Student: The target is a DUF3168 domain-containing protein from Gammaproteobacteria.

Target sequence: MSILPIKPILKASPSVTTLLGTNPRIYEDIAPEGTEVPYIVWQELGGQANNHLDNAPANFDDVQFQVMVYDTYVGRAYEVREAVRKALESYCFILNPRISGFDPTTKQSMRGFDANWIQEI

Starting minibinder sequence: ESMEAFGERLERKYAGSRDPPEVLRAANAPGEALGGLNAERSGSRAYRRALRRFLRRFYRFYRRLRDQ

The predicted pose of the binder on its target:
């Protein structure tokens, strides 16, 4: 389980709750099979650990992660991704802001972004 | 625009900011993205090193604003 407070932040965000309600479907790593769209999956990305130039805060703050929105409606996937980005934009630096794809197994559109966590937890 | 130039532009524009989150929102604004890291993360070590260097510099700048 990641130490990043992604789920609490998204559940508290007006941009997310206005669009998805008070209990948005948010999962770390993988959503349960059959989860209703739209849903949000996020994961820490494996990456190069920073060498420490100073004590712990730099290493702690340099966590890269990805957020992915799944939906059968492309427009709604896009809107949900933008709401999630708005909720997180003051906590992280957005790296690849417009990841798009399609999962042929579930026939769902995927819209996401990568980010690097900046704020101290 | 290079990562270095982008970082320098942000530092110039926001040097005296009293609202550190505004800097992240500006850096994250549509059209300001550095591009391509996901497409590069399996390939280019040079790009990943440059990005790490940029992030460390940006993080130090951001913390300076937060702590003032």
């Amino acid at each position: 389980m990641s130490i990043l407070p992604i789920k609490p932040i998204l559940k508290a965000s007006p941009s997310v709750t206005t669009l998805l309600g008070t209990n948005p479907r948010i999962y770390e790593d993988i959503a349960p099979e059959g989860t209703e769209v739209p849903y949000i999956v996020w994961q820490e990305l494996g990456g190069q650990a920073n060498n420490h130039l100073d004590n712990a805060p730099a290493n702690f703050d340099d966590v890269q992660f990805q957020v992915m929105v799944y939906d059968t409606y492309v427009g709604r996937a896009y809107e949900v991704r933008e709401a999630v980005r708005k909720a997180l934009e003051s906590y992280c630096f957005i790296l690849n802001p417009r990841i798009s794809g399609f999962d042929p197994t579930t026939k769902q559109s995927m819209r996401g972004f990568d980010a690097n966590w900046i704020q101290e937890i | 625009e290079s990562m270095e130039a982008f970082g320098e532009r942000l530092e110039r524009k926001y040097a005296g900011s009293r609202d550190p989150p505004e800097v992240l929102r500006a850096a994250n604004a549509p059209g300001e993205a550095l591009g391509g890291l996901n497409a590069e993360r399996s390939g280019s070590r040079a790009y990943r090193r440059a990005l790490r260097r940029f992030l460390r510099r940006f993080y130090r700048f951001y913390r300076r604003l937060r702590d003032q």

Tutor: Every structure and binding outcome discussed here is a computational prediction, not a measurement.

Student: What does L24→K do in the binder's second helix?

Tutor: The design is predicted to bind more weakly than the start. Binder L24 rests against target S90, Y91 and I118, whereas the lysine version cannot be placed reliably on the target. A charged tip probably suits this largely nonpolar patch poorly, since burying a charge means stripping away its water.

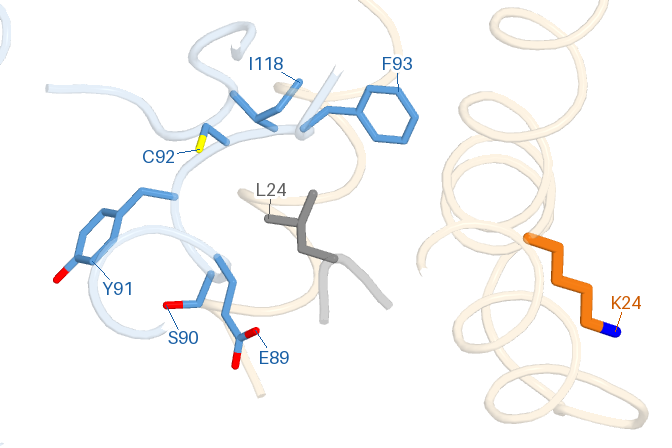
L24→K overlaid on the earlier pose, with the old side chain gray, the new one orange, and target residues including S90, Y91 and I118 blue. These views use one predicted model apiece and draw its polar contacts as dashes; the discussion ignores those that don't recur across predictions.

Student: How about L24→Y/R41→D?

Tutor: Predicted binding is reduced relative to the start, and the binder's placement is uncertain. Tyrosine may be too bulky for the leucine's site. Binder R41 lies in a loop with no lasting target contact, but its charge reversal could also contribute.

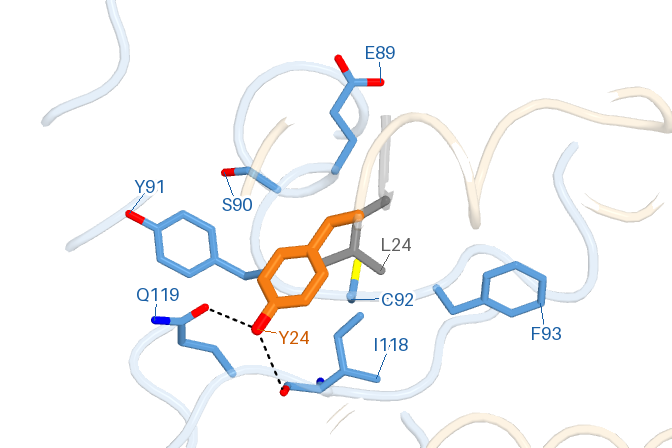
L24→Y with target residues including S90, Y91, F93 and I118.

Student: And N28→V, also in the second helix?

Tutor: It is inferior to the start by the score. Binder N28 hydrogen-bonds to the backbone of target E89, C92 and I94 while touching F93 and I94. Valine's side chain cannot form such bonds, a plausible cause, though there is no dependable model of this complex.

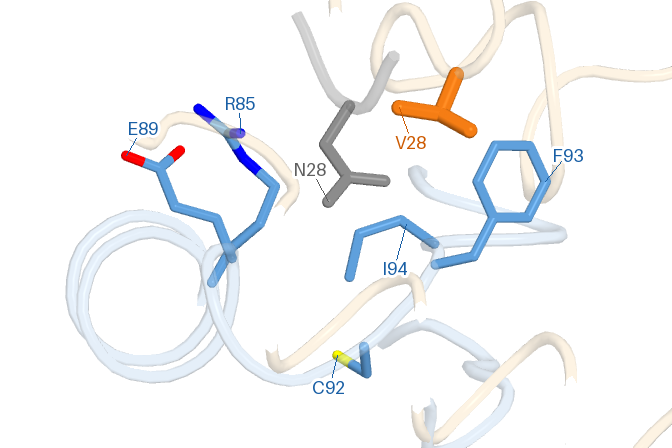
N28→V superimposed on the earlier pose, near target E89, C92, F93 and I94.

Student: What happens with A33→P?

Tutor: This substitution is predicted to be deleterious. Binder A33 makes no consistent target contact, yet with proline the binding arrangement becomes uncertain. Proline lacks the backbone amide hydrogen that helices rely on, so it may distort the second helix, which carries binder L24 and N28.

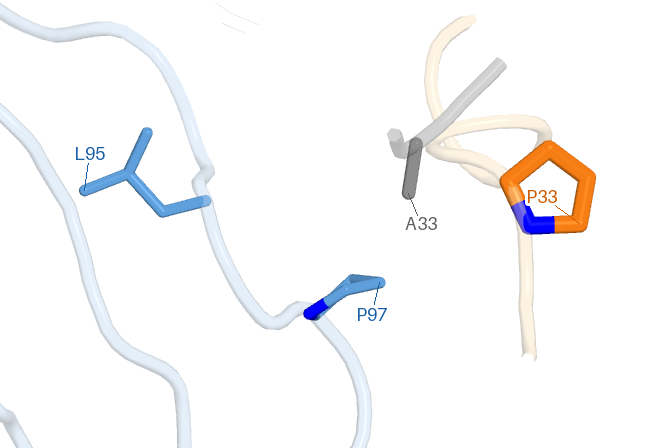
A33→P with target L95 and P97.

Student: How does L24→H fare?

Tutor: Weaker binding is predicted, so the start remains the running best. The histidine design has no trustworthy placement. Its flat, polar ring is probably a poor replacement for leucine's branched hydrocarbon against target Y91 and I118.

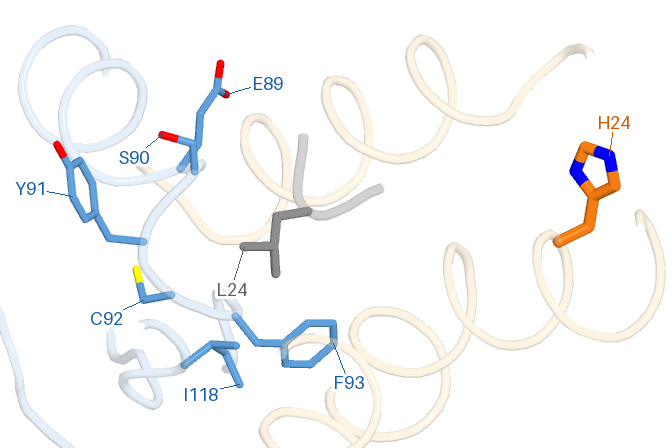
L24→H overlaid on the earlier pose, beside target S90, Y91 and I118.

Student: What about Y59→R, in the third helix?

Tutor: This design is predicted to bind far more tightly and becomes the running best. The tyrosine leans on target I118; arginine keeps that contact and adds hydrogen bonds to the backbone of target D61 and W117. Its long stem can supply packing while its tip reaches backbone carbonyls, which likely explains the gain. The binder also shifts, bringing its L24 onto target F93 and taking its N28 off that ring.

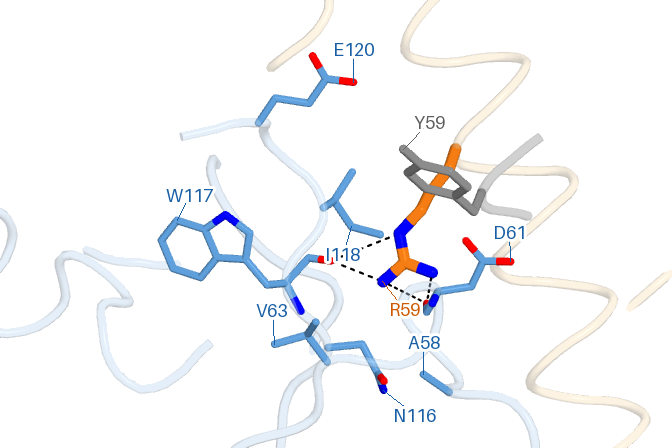
Y59→R among target residues including D61, N116, W117 and I118.

Student: With that carried forward, what does P30→E do?

Tutor: Predicted binding is improved, making this the running best. Binder P30 only grazes target R85, and the glutamate has no persistent partner. Nearby, however, binder E32 gains a salt bridge to target R85 and contact with P97, while target F93 regains binder N28 and loses A27. The benefit looks indirect: removing a proline may let the second helix settle more favorably.

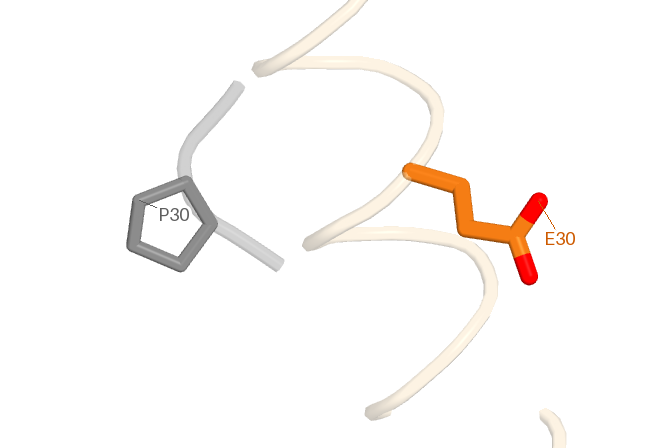
P30→E with the old binder overlaid on the new pose and no target residue near enough to draw.

Student: What comes of R25→N/R63→H?

Tutor: The pair is inferior to the running best by the score. In the binder's second helix, position 25 trades contact with target E89 for packing and a backbone hydrogen bond at S90. In the third, position 63 still touches target E120 but loses its salt bridge. Binder A27 and N38 gain contacts with target F93 and N96, respectively, apparently too little to make up for the two arginines.

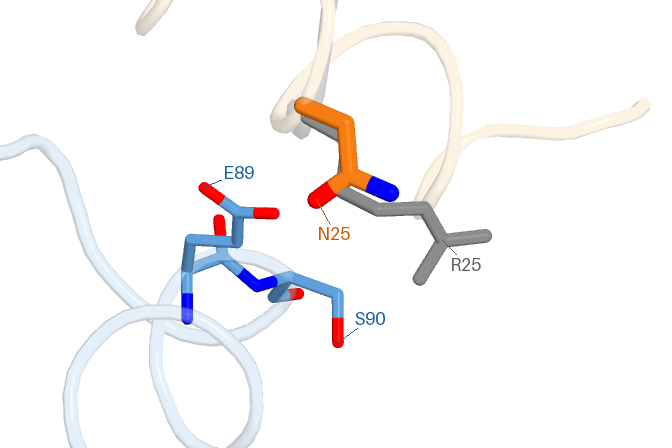
R25→N with target E89 and S90.

Student: And A27→L in the second helix?

Tutor: It is predicted to bind much more weakly. Alanine just brushes target F93, and leucine presses against it more fully. But binder L24 loses its own contact with that ring, and binder R59 loses a hydrogen bond to target N116. The extra bulk seems to displace more valuable interactions.

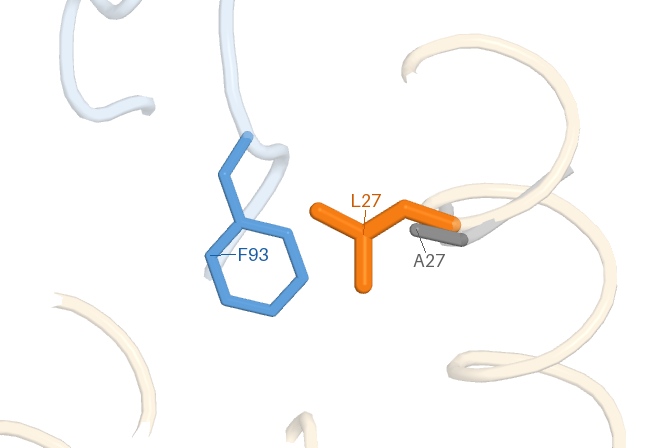
A27→L beside target F93.

Student: How does N28→R/R66→N compare?

Tutor: Predicted binding is sharply reduced, and no reliable complex emerges. In the running best, binder N28 bonds to the backbone of target E89, C92 and I94, while R66 in the third helix pairs with target E120. Crowding at 28 and removal of the charge at 66 are both plausible costs, which this design cannot separate.

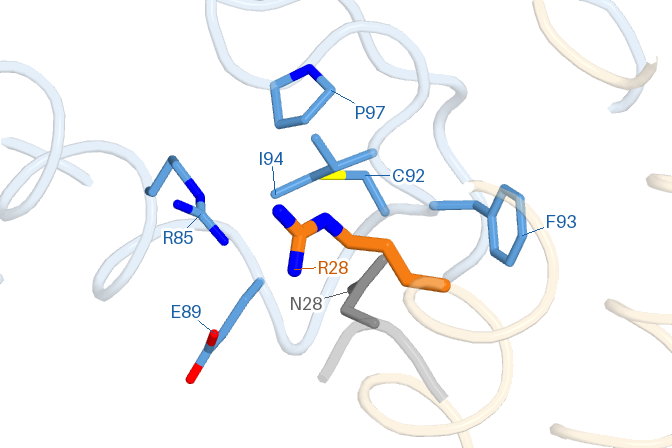
N28→R with target residues including E89, C92, F93 and I94.

Student: What does N28→S give?

Tutor: It is predicted to be beneficial, and serine joins the running best. Of the asparagine's partners, serine keeps only target I94, touching it and bonding to its backbone. Binder A27 returns to target F93, though binder R59 loses its bond to target N116 and binder Y62 its packing against Q119. The contacts alone do not explain the gain; perhaps a smaller polar residue lets the helix sit more comfortably.

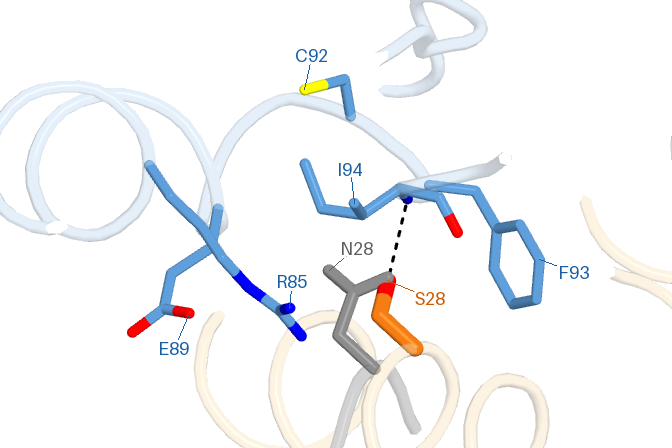
N28→S near target E89, C92, F93 and I94.

Student: What about G31→F/D67→R?

Tutor: Tighter binding is predicted, and both substitutions carry forward. Where glycine offers no regular contact, F31 reaches from the binder's second helix to target F93 and L95. Binder L55, F58 and R59 also gain contacts with target L95, F93 and D62, respectively, although binder R66 loses its salt bridge to E120.

Covering more hydrophobic surface is an attractive explanation. Still, while neither residue at binder position 67 steadily touches the target, that charge reversal in the third helix may share the credit.

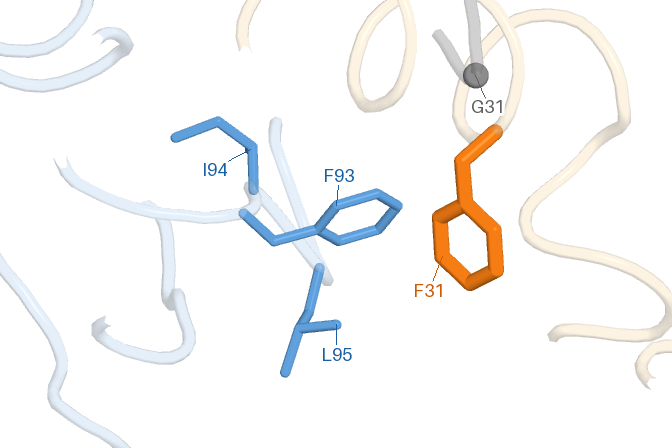
G31→F with target F93, I94 and L95.

Student: How does R52→W/L55→N do in the third helix?

Tutor: Predicted binding is reduced. Binder R52 has no stable partner in the running best, and tryptophan only skims target D62. Binder L55 lies across target F93, L95 and N116, of which asparagine retains only N116. Binder L24 also leaves target F93, and binder F58 leaves I118. A polar amide probably serves this greasy patch poorly, though the tryptophan may contribute too.

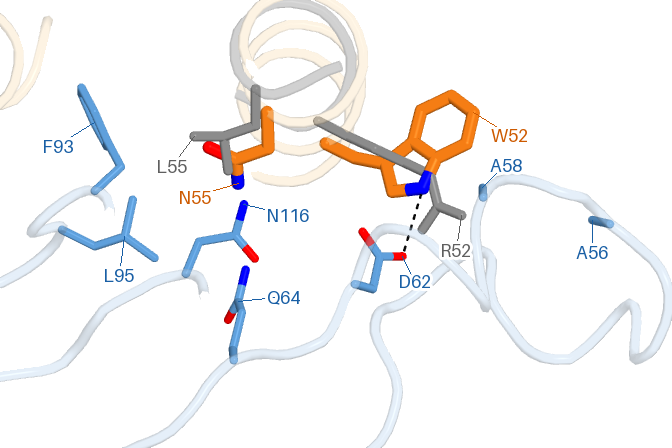
R52→W/L55→N with target residues including D62, F93, L95 and N116.

Student: What does L24→Y do by itself in the running best?

Tutor: It is predicted to be strongly deleterious. Here binder L24 nestles among target S90, Y91, C92, F93 and I118, and with tyrosine the binder cannot be positioned with confidence. This time the loss belongs to position 24 alone. Alongside lysine and histidine, it suggests a site that prefers leucine's shape and nonpolar character.

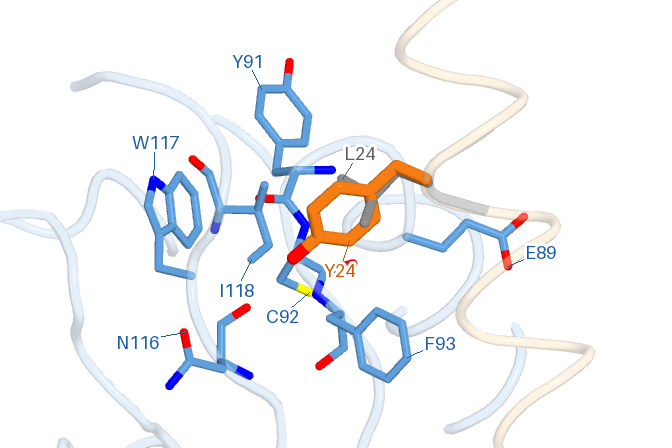
L24→Y superimposed on the earlier pose, near target Y91, C92, F93 and I118.

Student: And R18→P/S28→Q?

Tutor: That design is inferior by the score. Binder position 18, in a loop, has no sustained target contact either way. Glutamine preserves serine's packing and backbone bond at target I94, but binder L24 loses target Y91 and I118, and binder A27 loses F93. New contacts from binder R63 and R67 to target E120 apparently do not compensate. The longer side chain may push the second helix outward, though an effect of the proline cannot be excluded.

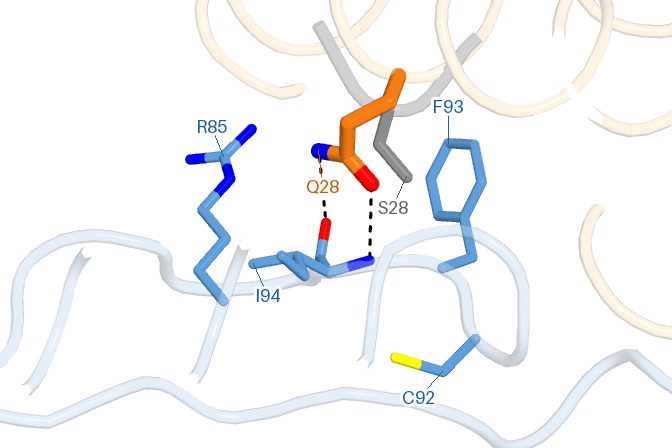
S28→Q with target R85, C92, F93 and I94.

Student: What is the effect of G7→A in the first helix?

Tutor: Predicted binding is essentially unchanged, so glycine stays. Neither residue consistently meets the target. Elsewhere, binder L37 gains a backbone hydrogen bond with target L95 and packing against L95 and N96, while binder F58 loses target I118. Alanine generally favors helices, but no net benefit shows here.

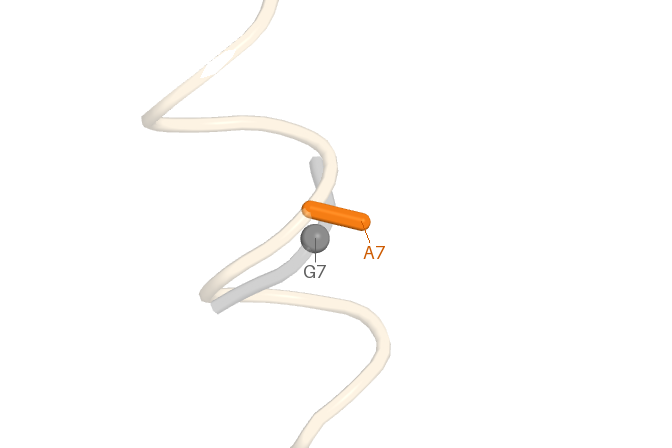
G7→A, with no target residue close enough to show.

Student: How about F31→Y/Y62→F?

Tutor: The pair is predicted to be about neutral and is not kept. Binder Y31 covers target F93 and L95 as phenylalanine does. In the third helix, F62 still touches target I118 and Q119 but lacks tyrosine's hydrogen bond to Q119. Binder L55 and F58 lose some packing, while R59 and R63 gain some. The rings seem to matter more than the hydroxyls, although opposing effects could cancel.

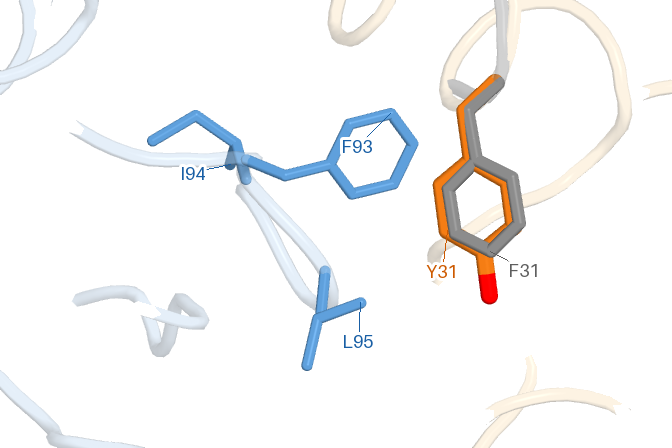
F31→Y beside target F93, I94 and L95.

Student: What happens with S28→L?

Tutor: The design is predicted to bind far more weakly. Leucine touches target F93 and I94 but cannot make serine's hydrogen bond to the I94 backbone. Binder L24 and A27 both lose target F93, and binder F31 loses L95. A large nonpolar group here appears to remove a polar anchor and disturb its neighbors' packing.

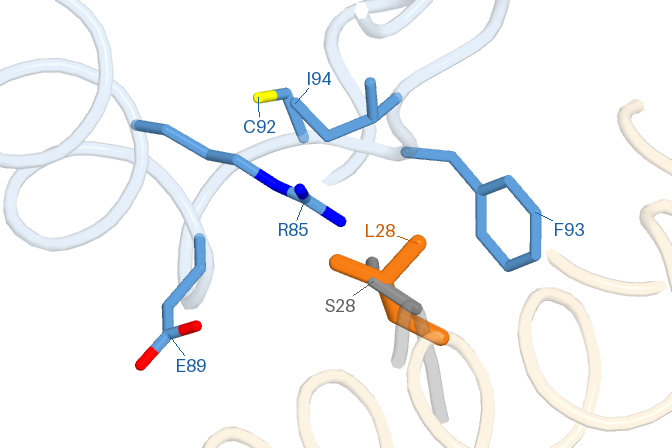
S28→L with target residues including C92, F93 and I94.

Student: And R63→H alone?

Tutor: It is roughly level by the score, so arginine stays. Binder R63 forms salt bridges with target D61 and E120; histidine instead touches E120 and bonds to the backbone of target I118, perhaps an even trade. This hints that R25→N is the costly half of the earlier pair, although the surrounding sequence differs.

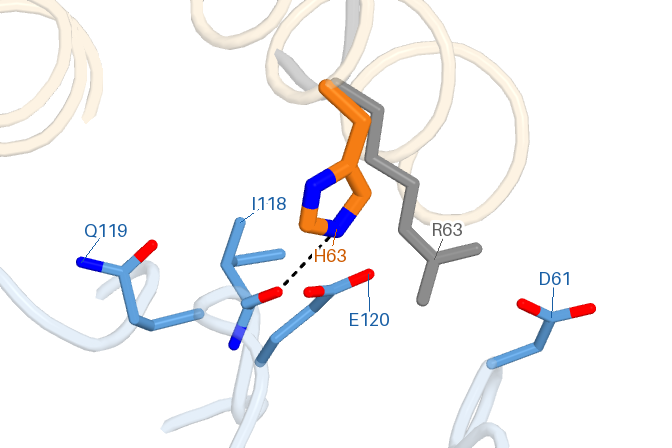
R63→H with target D61, I118, Q119 and E120.

Student: Which design is best overall?

Tutor: The one carrying N28→S/P30→E/G31→F/Y59→R/D67→R. It is predicted to bind far more tightly than the start, and its interface is modelled with confidence.

Its sequence: ESMEAFGERLERKYAGSRDPPEVLRAASAEFEALGGLNAERSGSRAYRRALRRFLRRFRRFYRRLRRQ

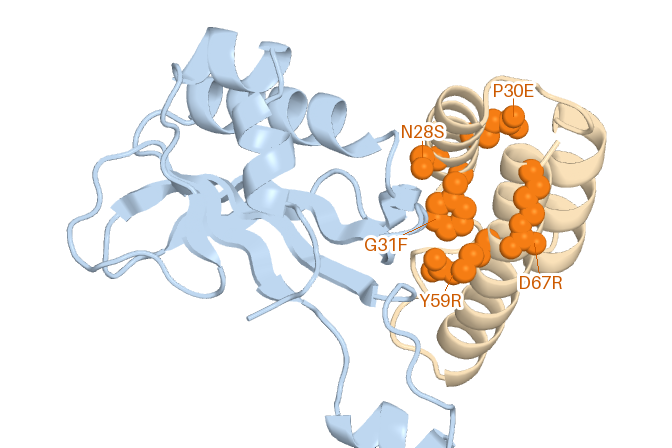
The whole final complex, with the target pale blue, the binder pale orange and side chains that differ from the start as orange spheres.

Student: So what does this target want from a binder?

Tutor: The predictions favor two helices that cover target F93, L95 and I118 with nonpolar side chains. The binder's second helix supplies leucine at 24, a small alanine at 27 and an aromatic ring at 31. Its third supplies L51, F54, L55, F58 and a ring at 62.

They also favor polar groups that reach the target's backbone. Binder position 28 does best with a small hydrogen-bonding residue, serine, facing target I94. Arginine at 59 brings the largest predicted gain, and in the best design it bonds to target N116 and the backbone of W117 and I118 while pairing with D62. Around this core, binder E32 pairs with target R85, binder R25 touches E89, and binder position 63 accepts arginine or histidine beside target E120.

The predictions disfavor proline at binder positions 30 and 33, charged or aromatic replacements at 24, extra bulk at 27, and long or nonpolar side chains at 28. With less certainty, because those substitutions come paired with others, they also argue against asparagine at 25 or 55.